# A nanobody against the Holliday junction nuclease RuvC

The target was RuvC from Bacillales: MPRYVGIDPSTKTGFVVLDEDGEVWEARELEGLGENPERMHYLICQVGELIQPGDRVAIEGFGFASQRGFELGGIGWGIRLNLYARDIRYTEIAPSQLKKFTGAGGTAAKEVVAVETYKRWGFQHKSNNVTDAFVLAQIVRAMHEPVKLIKVQQEVIQKLRG

The starting nanobody, numbered sequentially along its chain: QVQLQESGGGLVQAGGSLRVSCAASGRISYFAATAWFRQAPGKEREFLAAMFITGRTEYGDSVRGRFTISRDYAKNSVDLQLDGLRPEDTAVYYCAARFMYSNSLAEGAFDYWGQGTQVTVSS

Modelled complex:
């Protein structure tokens, strides 16, 4: 069974797994344990454990604000380097691409993204990070499955295919 | 420096049970995986079971259904319950641990090793 995985790196990392039909198999918010560097190590290892060889992975790209955060940068690269060492490929998805794929504008607020996600897929979660991970998983699924897409979604997928 | 120490080995009759324990000098919650291996004379080291940071477990085919790995935070140990023992289970049992996650359960994928504890199963 193919798995489509969305990861929103954060101190409360969003992690979602979809099957080929878009059914949710995992939807979790992951945290570290203890203090850094142990906290970051625990979080990165949790994410790595939940990803299987052959998974199709989408990770939210570094946004402008996250480029200045030591912790977010560390978590984001820790996850990416773990996948790299395992020869597990991933698709980088810009925050604006994520937002556009929901049908919200590319600069939409988190609340708008959550509303649009619920309207489009019936998915809702108390964590915005899990909601973002869900959309990331839908994007990578749409790259590999015959999913019916609206125009803005087609444009996002077209830019990611290269 | 991380140190692993096995205990609980010994002599047991066929069909009997033993519990082997792996105590770590550091917190076991820091390992991405802790695993048990065994090595009989003249044979290669064999993977038996692993405990991952999330609590997920894996078992080697030869011991699935008979051996059970568990984690005890109060004792800071990863234990292996050996049930339905057979003479062919006679071996030195080793604890191993790694800090970083990897798919591999090969012995070369583990960073730290104990000295082993002898399990002998008589017929």

All structures and binding effects described here were computed rather than measured, and they may be mistaken.

## CDR1 and CDR2 along the target helix

The first variant carried R56F. In the starting binder, R56 of CDR2 formed a salt bridge with E49, on a helix of the target. With the mutation, the binder's predicted hold on the target was weaker, and no reliable binding pose emerged. Phenylalanine has neither the charge nor the hydrogen-bond donors with which arginine meets a carboxylate, which probably explained the loss. The starting design remained the current lead.

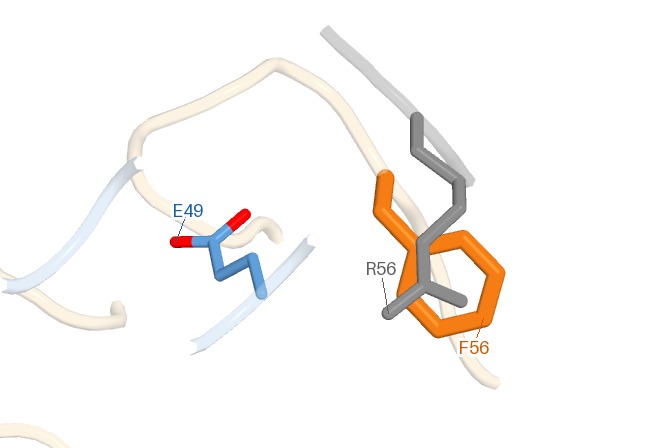
R56F beside target E49, with the old side chain in gray, the new one in orange and the target's residues in blue. Dashes in these pictures mark polar contacts in a single prediction; the discussion ignores those that don't recur across predictions.

A32F enlarged a CDR1 alanine whose methyl group rested on target C45. With this change, the binder appeared in the model to bind less tightly. It could not be placed on the target with confidence, so there were no new contacts to interpret. An alanine that already touches its partner may leave little spare room, and a phenyl ring plausibly crowded the helix. The alanine was kept.

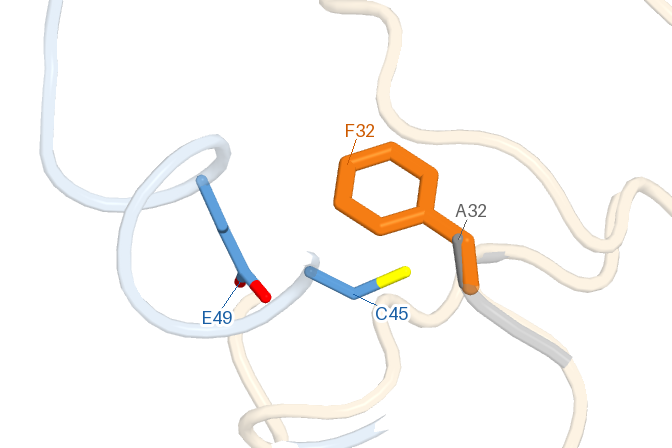
A32F near target C45 and E49, with the variant laid onto the earlier design's pose.

In CDR2, T54L replaced a threonine that lay against target Q46 and E49 and hydrogen-bonded to E49 through both its side chain and its backbone. The mutation was predicted to leave binding about the same. Leucine kept the packing and the backbone bond and extended to target L50, while the binder's I53 gained a contact with E49. The added nonpolar contact may have offset the missing hydroxyl bond. The current lead did not change.

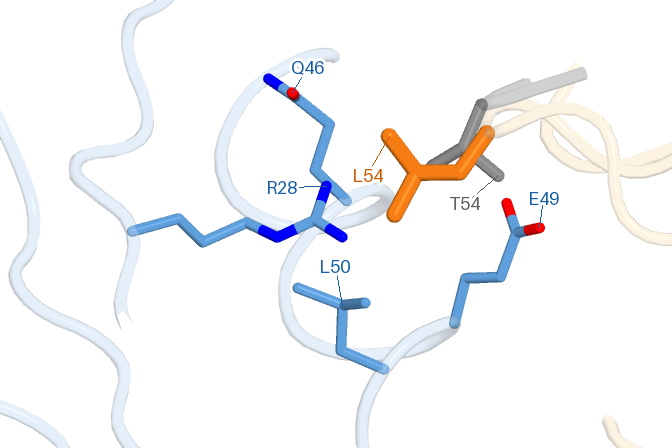
T54L with target R28, Q46, E49 and L50.

## CDR3 beside R86

N103D altered a CDR3 asparagine that touched target P53 and hydrogen-bonded to target R86. Predicted affinity improved. The aspartate still lay against P53, but its link to R86 was now a salt bridge. Because asparagine and aspartate are almost the same size and shape, the likely benefit was a complementary charge added without disturbing the fit. This variant became the current lead.

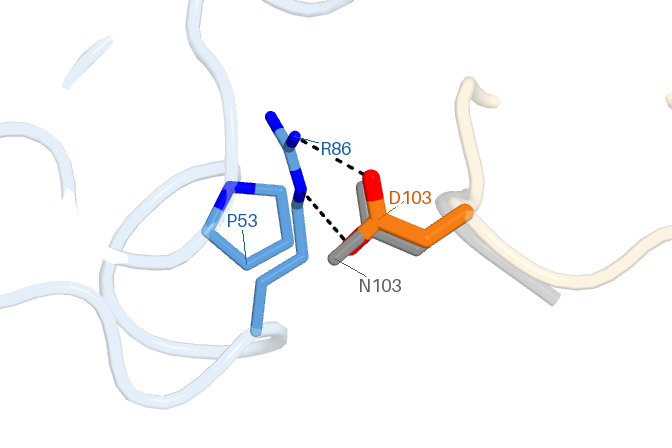
N103D with target P53 and R86.

## The helix face from E38 to E49

The binder's I53, in CDR2, packed against target Y42, C45 and Q46, and its backbone hydrogen-bonded to E49. In the I53K variant, the predicted hold on the target was far weaker, and modelling gave no trustworthy pose. Although the acidic E49 was close by, the isoleucine side chain sat on an uncharged patch. Lysine probably forced a charge into a place where it would lose water without finding a partner. The mutation was dropped.

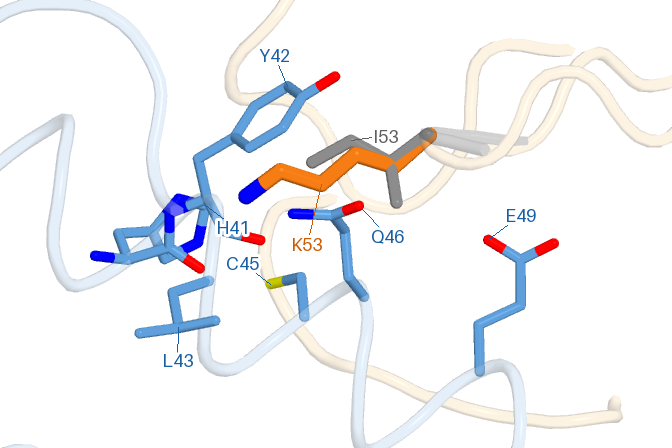
I53K near target H41, Y42, C45, Q46 and E49, with the variant laid onto the earlier design's pose.

One variant combined Y30V in CDR1 with F99S in CDR3. The binder's Y30 had packed against target E38 and Y42, donated a hydrogen bond to the backbone of L33 and used its own backbone to bond to H41. F99 had rested on the same histidine and also made a backbone hydrogen bond to it. With both mutations, the binder was predicted to bind less tightly.

The two backbone bonds to H41 survived, but V30 packed only against E38 and S99 no longer covered the histidine. Elsewhere, the binder's S29 gained a hydrogen bond to E38, and its Y101 lost one to target N82. Removing two aromatic rings probably cost too much contact surface, though the share of each could not be separated. Neither mutation was retained.

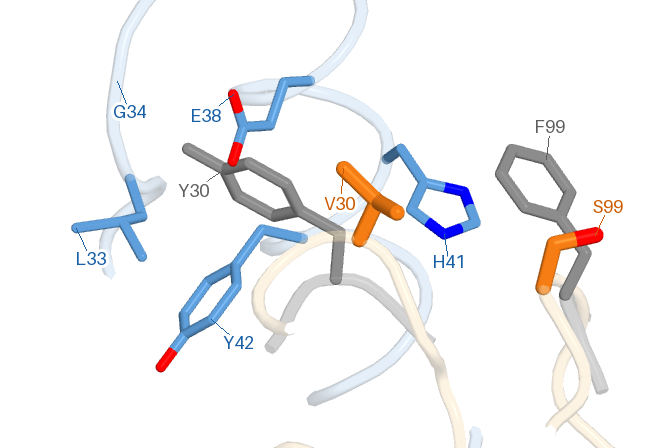
Y30V and F99S with target L33, E38, H41 and Y42.

R56Y returned to the CDR2 arginine that paired with target E49. This mutation was predicted to impair binding. The tyrosine only grazed E49, and the binder's I53 lost its contact with target Q46. A hydroxyl can donate a hydrogen bond, but here it apparently made no substitute for a positive charge. Both aromatic replacements thus pointed to the value of arginine, which stayed.

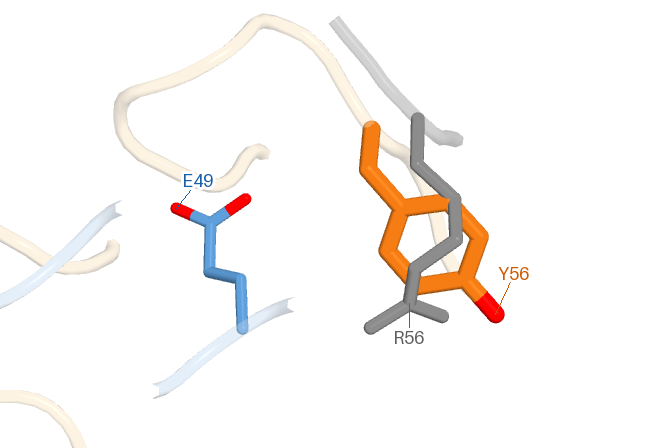
R56Y beside target E49.

Y30F was paired with M100W. The CDR1 tyrosine had contacted target L33, E38, H41 and Y42, whereas the CDR3 methionine only brushed H41 and C45. Computed affinity rose. F30 kept the packing against E38 and the backbone bond to H41 but gave up the L33 bond and the Y42 contact, while W100 settled against H41, I44 and C45.

The broad indole ring plausibly filled space that methionine had left underused, but neither mutation was tested alone, so the gain belonged to the pair. Both were carried into the current lead.

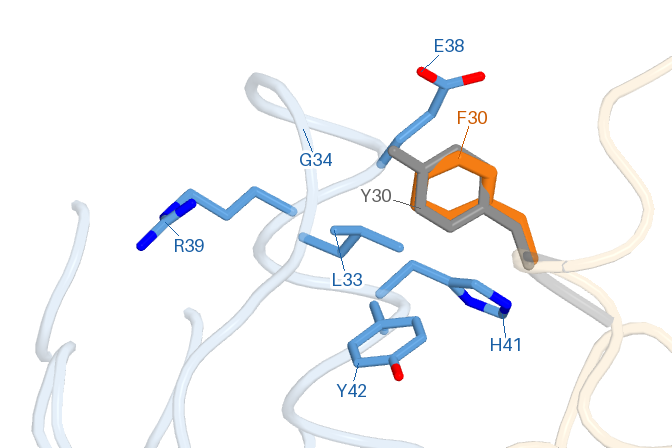
Y30F with target L33, E38, H41 and Y42.

## Around C45 and E49

A32W and F52Y were introduced together, at the CDR1 alanine touching target C45 and the CDR2 phenylalanine lying against target E49. In this variant, the binder's modelled hold was much weaker, and no dependable pose was found. Crowding by tryptophan would agree with the earlier A32F result, although the added hydroxyl at position 52 could also have contributed. Both mutations were set aside.

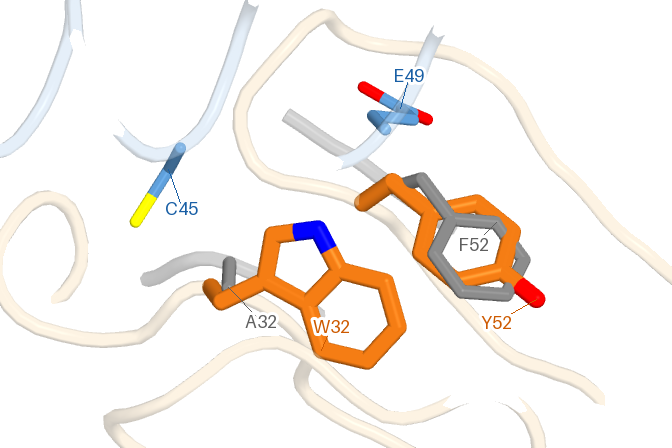
A32W and F52Y with target C45 and E49.

I53L rearranged the branching of the CDR2 side chain that packed against target Y42, C45 and Q46. With leucine, the binder was expected to bind about as tightly as the current lead. It kept the Y42 and C45 contacts and the backbone bond to E49, although both it and the binder's T54 lost touch with Q46. Set beside I53K, this suggested that nonpolar character mattered more here than exact shape. Isoleucine was retained.

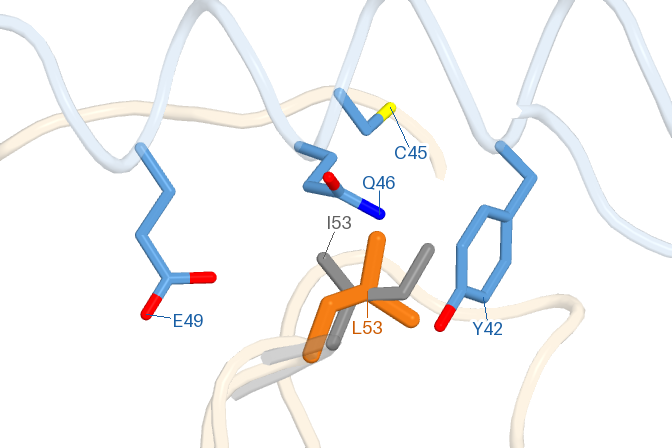
I53L with target Y42, C45, Q46 and E49.

F52G removed the CDR2 ring that rested on target E49. The mutation appeared in the model to leave binding essentially unaffected. Glycine scarcely reached E49, but its neighbours adjusted: I53 now touched E49, T54 reached target L50, and R56 exchanged its salt bridge for a hydrogen bond to the E49 backbone. The binder also lost the contact of A32 with C45 and the backbone bond of Y101 to N82. The new contacts may have compensated for these losses, making the ring dispensable. The current lead kept F52.

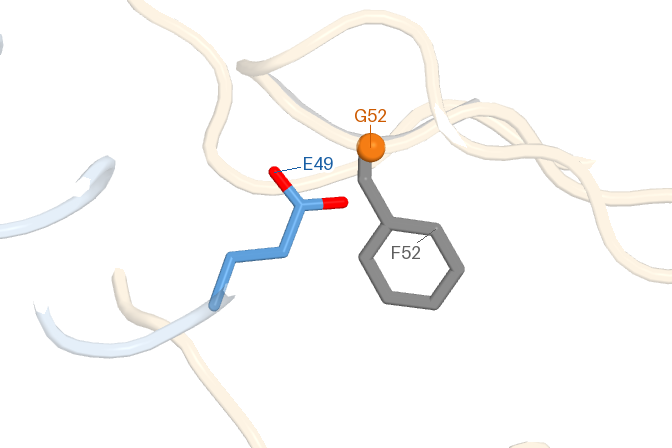
F52G beside target E49.

## The two ends of the interface

R27H changed a CDR1 arginine that formed a salt bridge with target E38. Predicted affinity fell. The histidine made no persistent contact with the target. Being shorter than arginine and mostly uncharged at neutral pH, it probably lacked both the reach and the attraction to engage the glutamate. Arginine was kept.

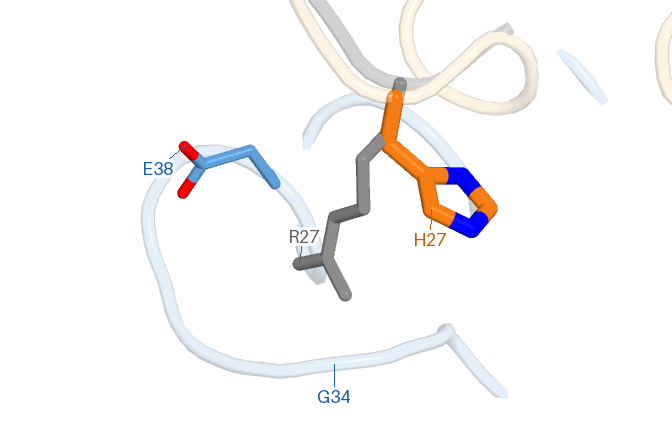
R27H with target G34 and E38.

In CDR3, Y101N replaced a tyrosine that lay against target G48, E49 and R86 and bonded to N82 through its backbone. In this variant, the binder's predicted hold was stronger. The asparagine packed against C45 and G48 and made side-chain hydrogen bonds to N82 and to the backbone of C45. In CDR2, I53 and T54 lost their backbone bonds to E49, and I53 gained one to Q46. The binder's A32 also lost its contact with C45.

A glycine leaves the backbone of a helix unusually accessible, and the compact amide may have exploited this opening at G48 to link two parts of the target. The variant became the current lead.

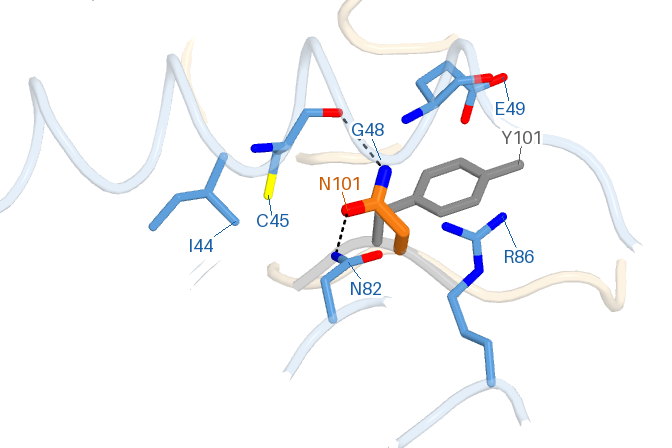
Y101N with target C45, G48, E49, N82 and R86.

## Beside the glutamates E49 and E38

F52N put an amide in place of the CDR2 ring that packed against target E49. With this mutation, the binder was predicted to bind less tightly. N52 both touched and hydrogen-bonded to E49, and the binder's N101 gained a contact with that glutamate. However, R56 lost its salt bridge, T54 lost its packing on E49, and I53 lost its backbone bond to Q46.

Since glycine had been tolerated, albeit in an earlier lead, the missing ring alone was an unlikely explanation. The asparagine may instead have competed for E49, displacing its neighbours without the compensation seen with glycine. The mutation was not kept.

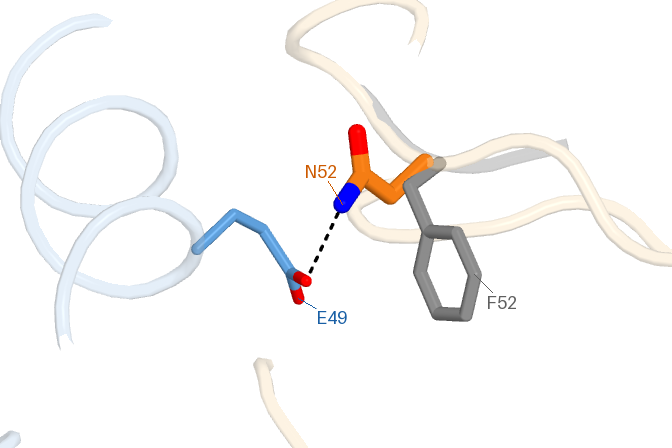
F52N beside target E49.

S29N lengthened a CDR1 serine that made only glancing contact with target L33 and Y42. The mutation was predicted to enhance binding. The asparagine packed against target E38 and hydrogen-bonded to it. Elsewhere in the binder, A32 regained C45 and W100 picked up its I44 contact again, while F30 lost its backbone bond to H41. The longer polar side chain probably turned a marginal position into a useful one, and the mutation was carried forward.

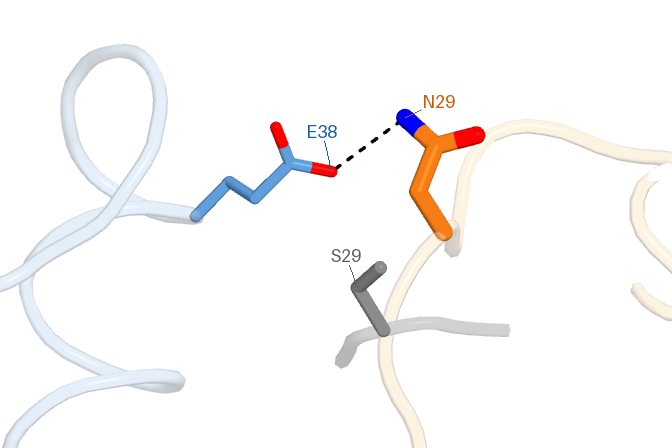
S29N beside target E38, with the old binder laid onto the new pose.

## The interface as a whole

The best design combined S29N, Y30F, M100W, Y101N and N103D. It was predicted to bind far better than the starting nanobody, and its interface was modelled with confidence.

Its sequence was: QVQLQESGGGLVQAGGSLRVSCAASGRINFFAATAWFRQAPGKEREFLAAMFITGRTEYGDSVRGRFTISRDYAKNSVDLQLDGLRPEDTAVYYCAARFWNSDSLAEGAFDYWGQGTQVTVSS

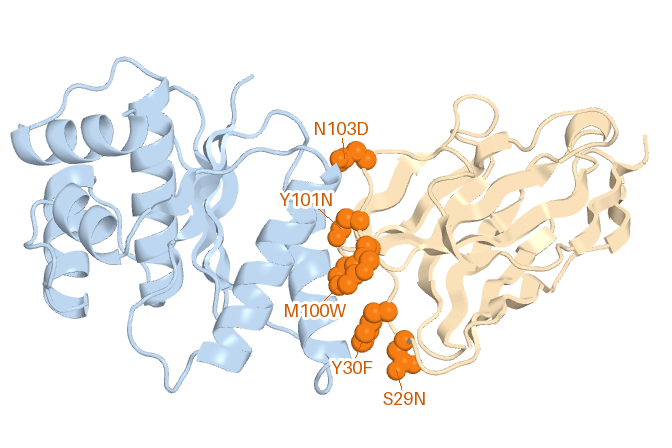
The whole final complex, with the target in pale blue, the binder in pale orange and the side chains that differ from the start as orange spheres.

The predictions favored a binder that covered the target's helix face at H41, Y42, I44 and C45 with nonpolar side chains. Binder position 53 suited isoleucine or leucine, and position 32 a small residue such as alanine. The best design also had aromatic rings at 30, 99 and 100, although those positions were varied only in pairs.

Around this core, the predictions favored matched polar partners: R56 for target E49, D103 for target R86, N29 for target E38, and N101 for target N82 and the C45 backbone. Arginine was preferred to histidine at 27, though its salt bridge was not among the best design's contacts. Position 54 accepted threonine or leucine, and position 52 phenylalanine or glycine. The changes to avoid were bulk at 32, lysine at 53, aromatic replacements for R56, shrinking 30 and 99 together, and an asparagine at 52, whose new hydrogen bond came at the expense of its neighbours' contacts.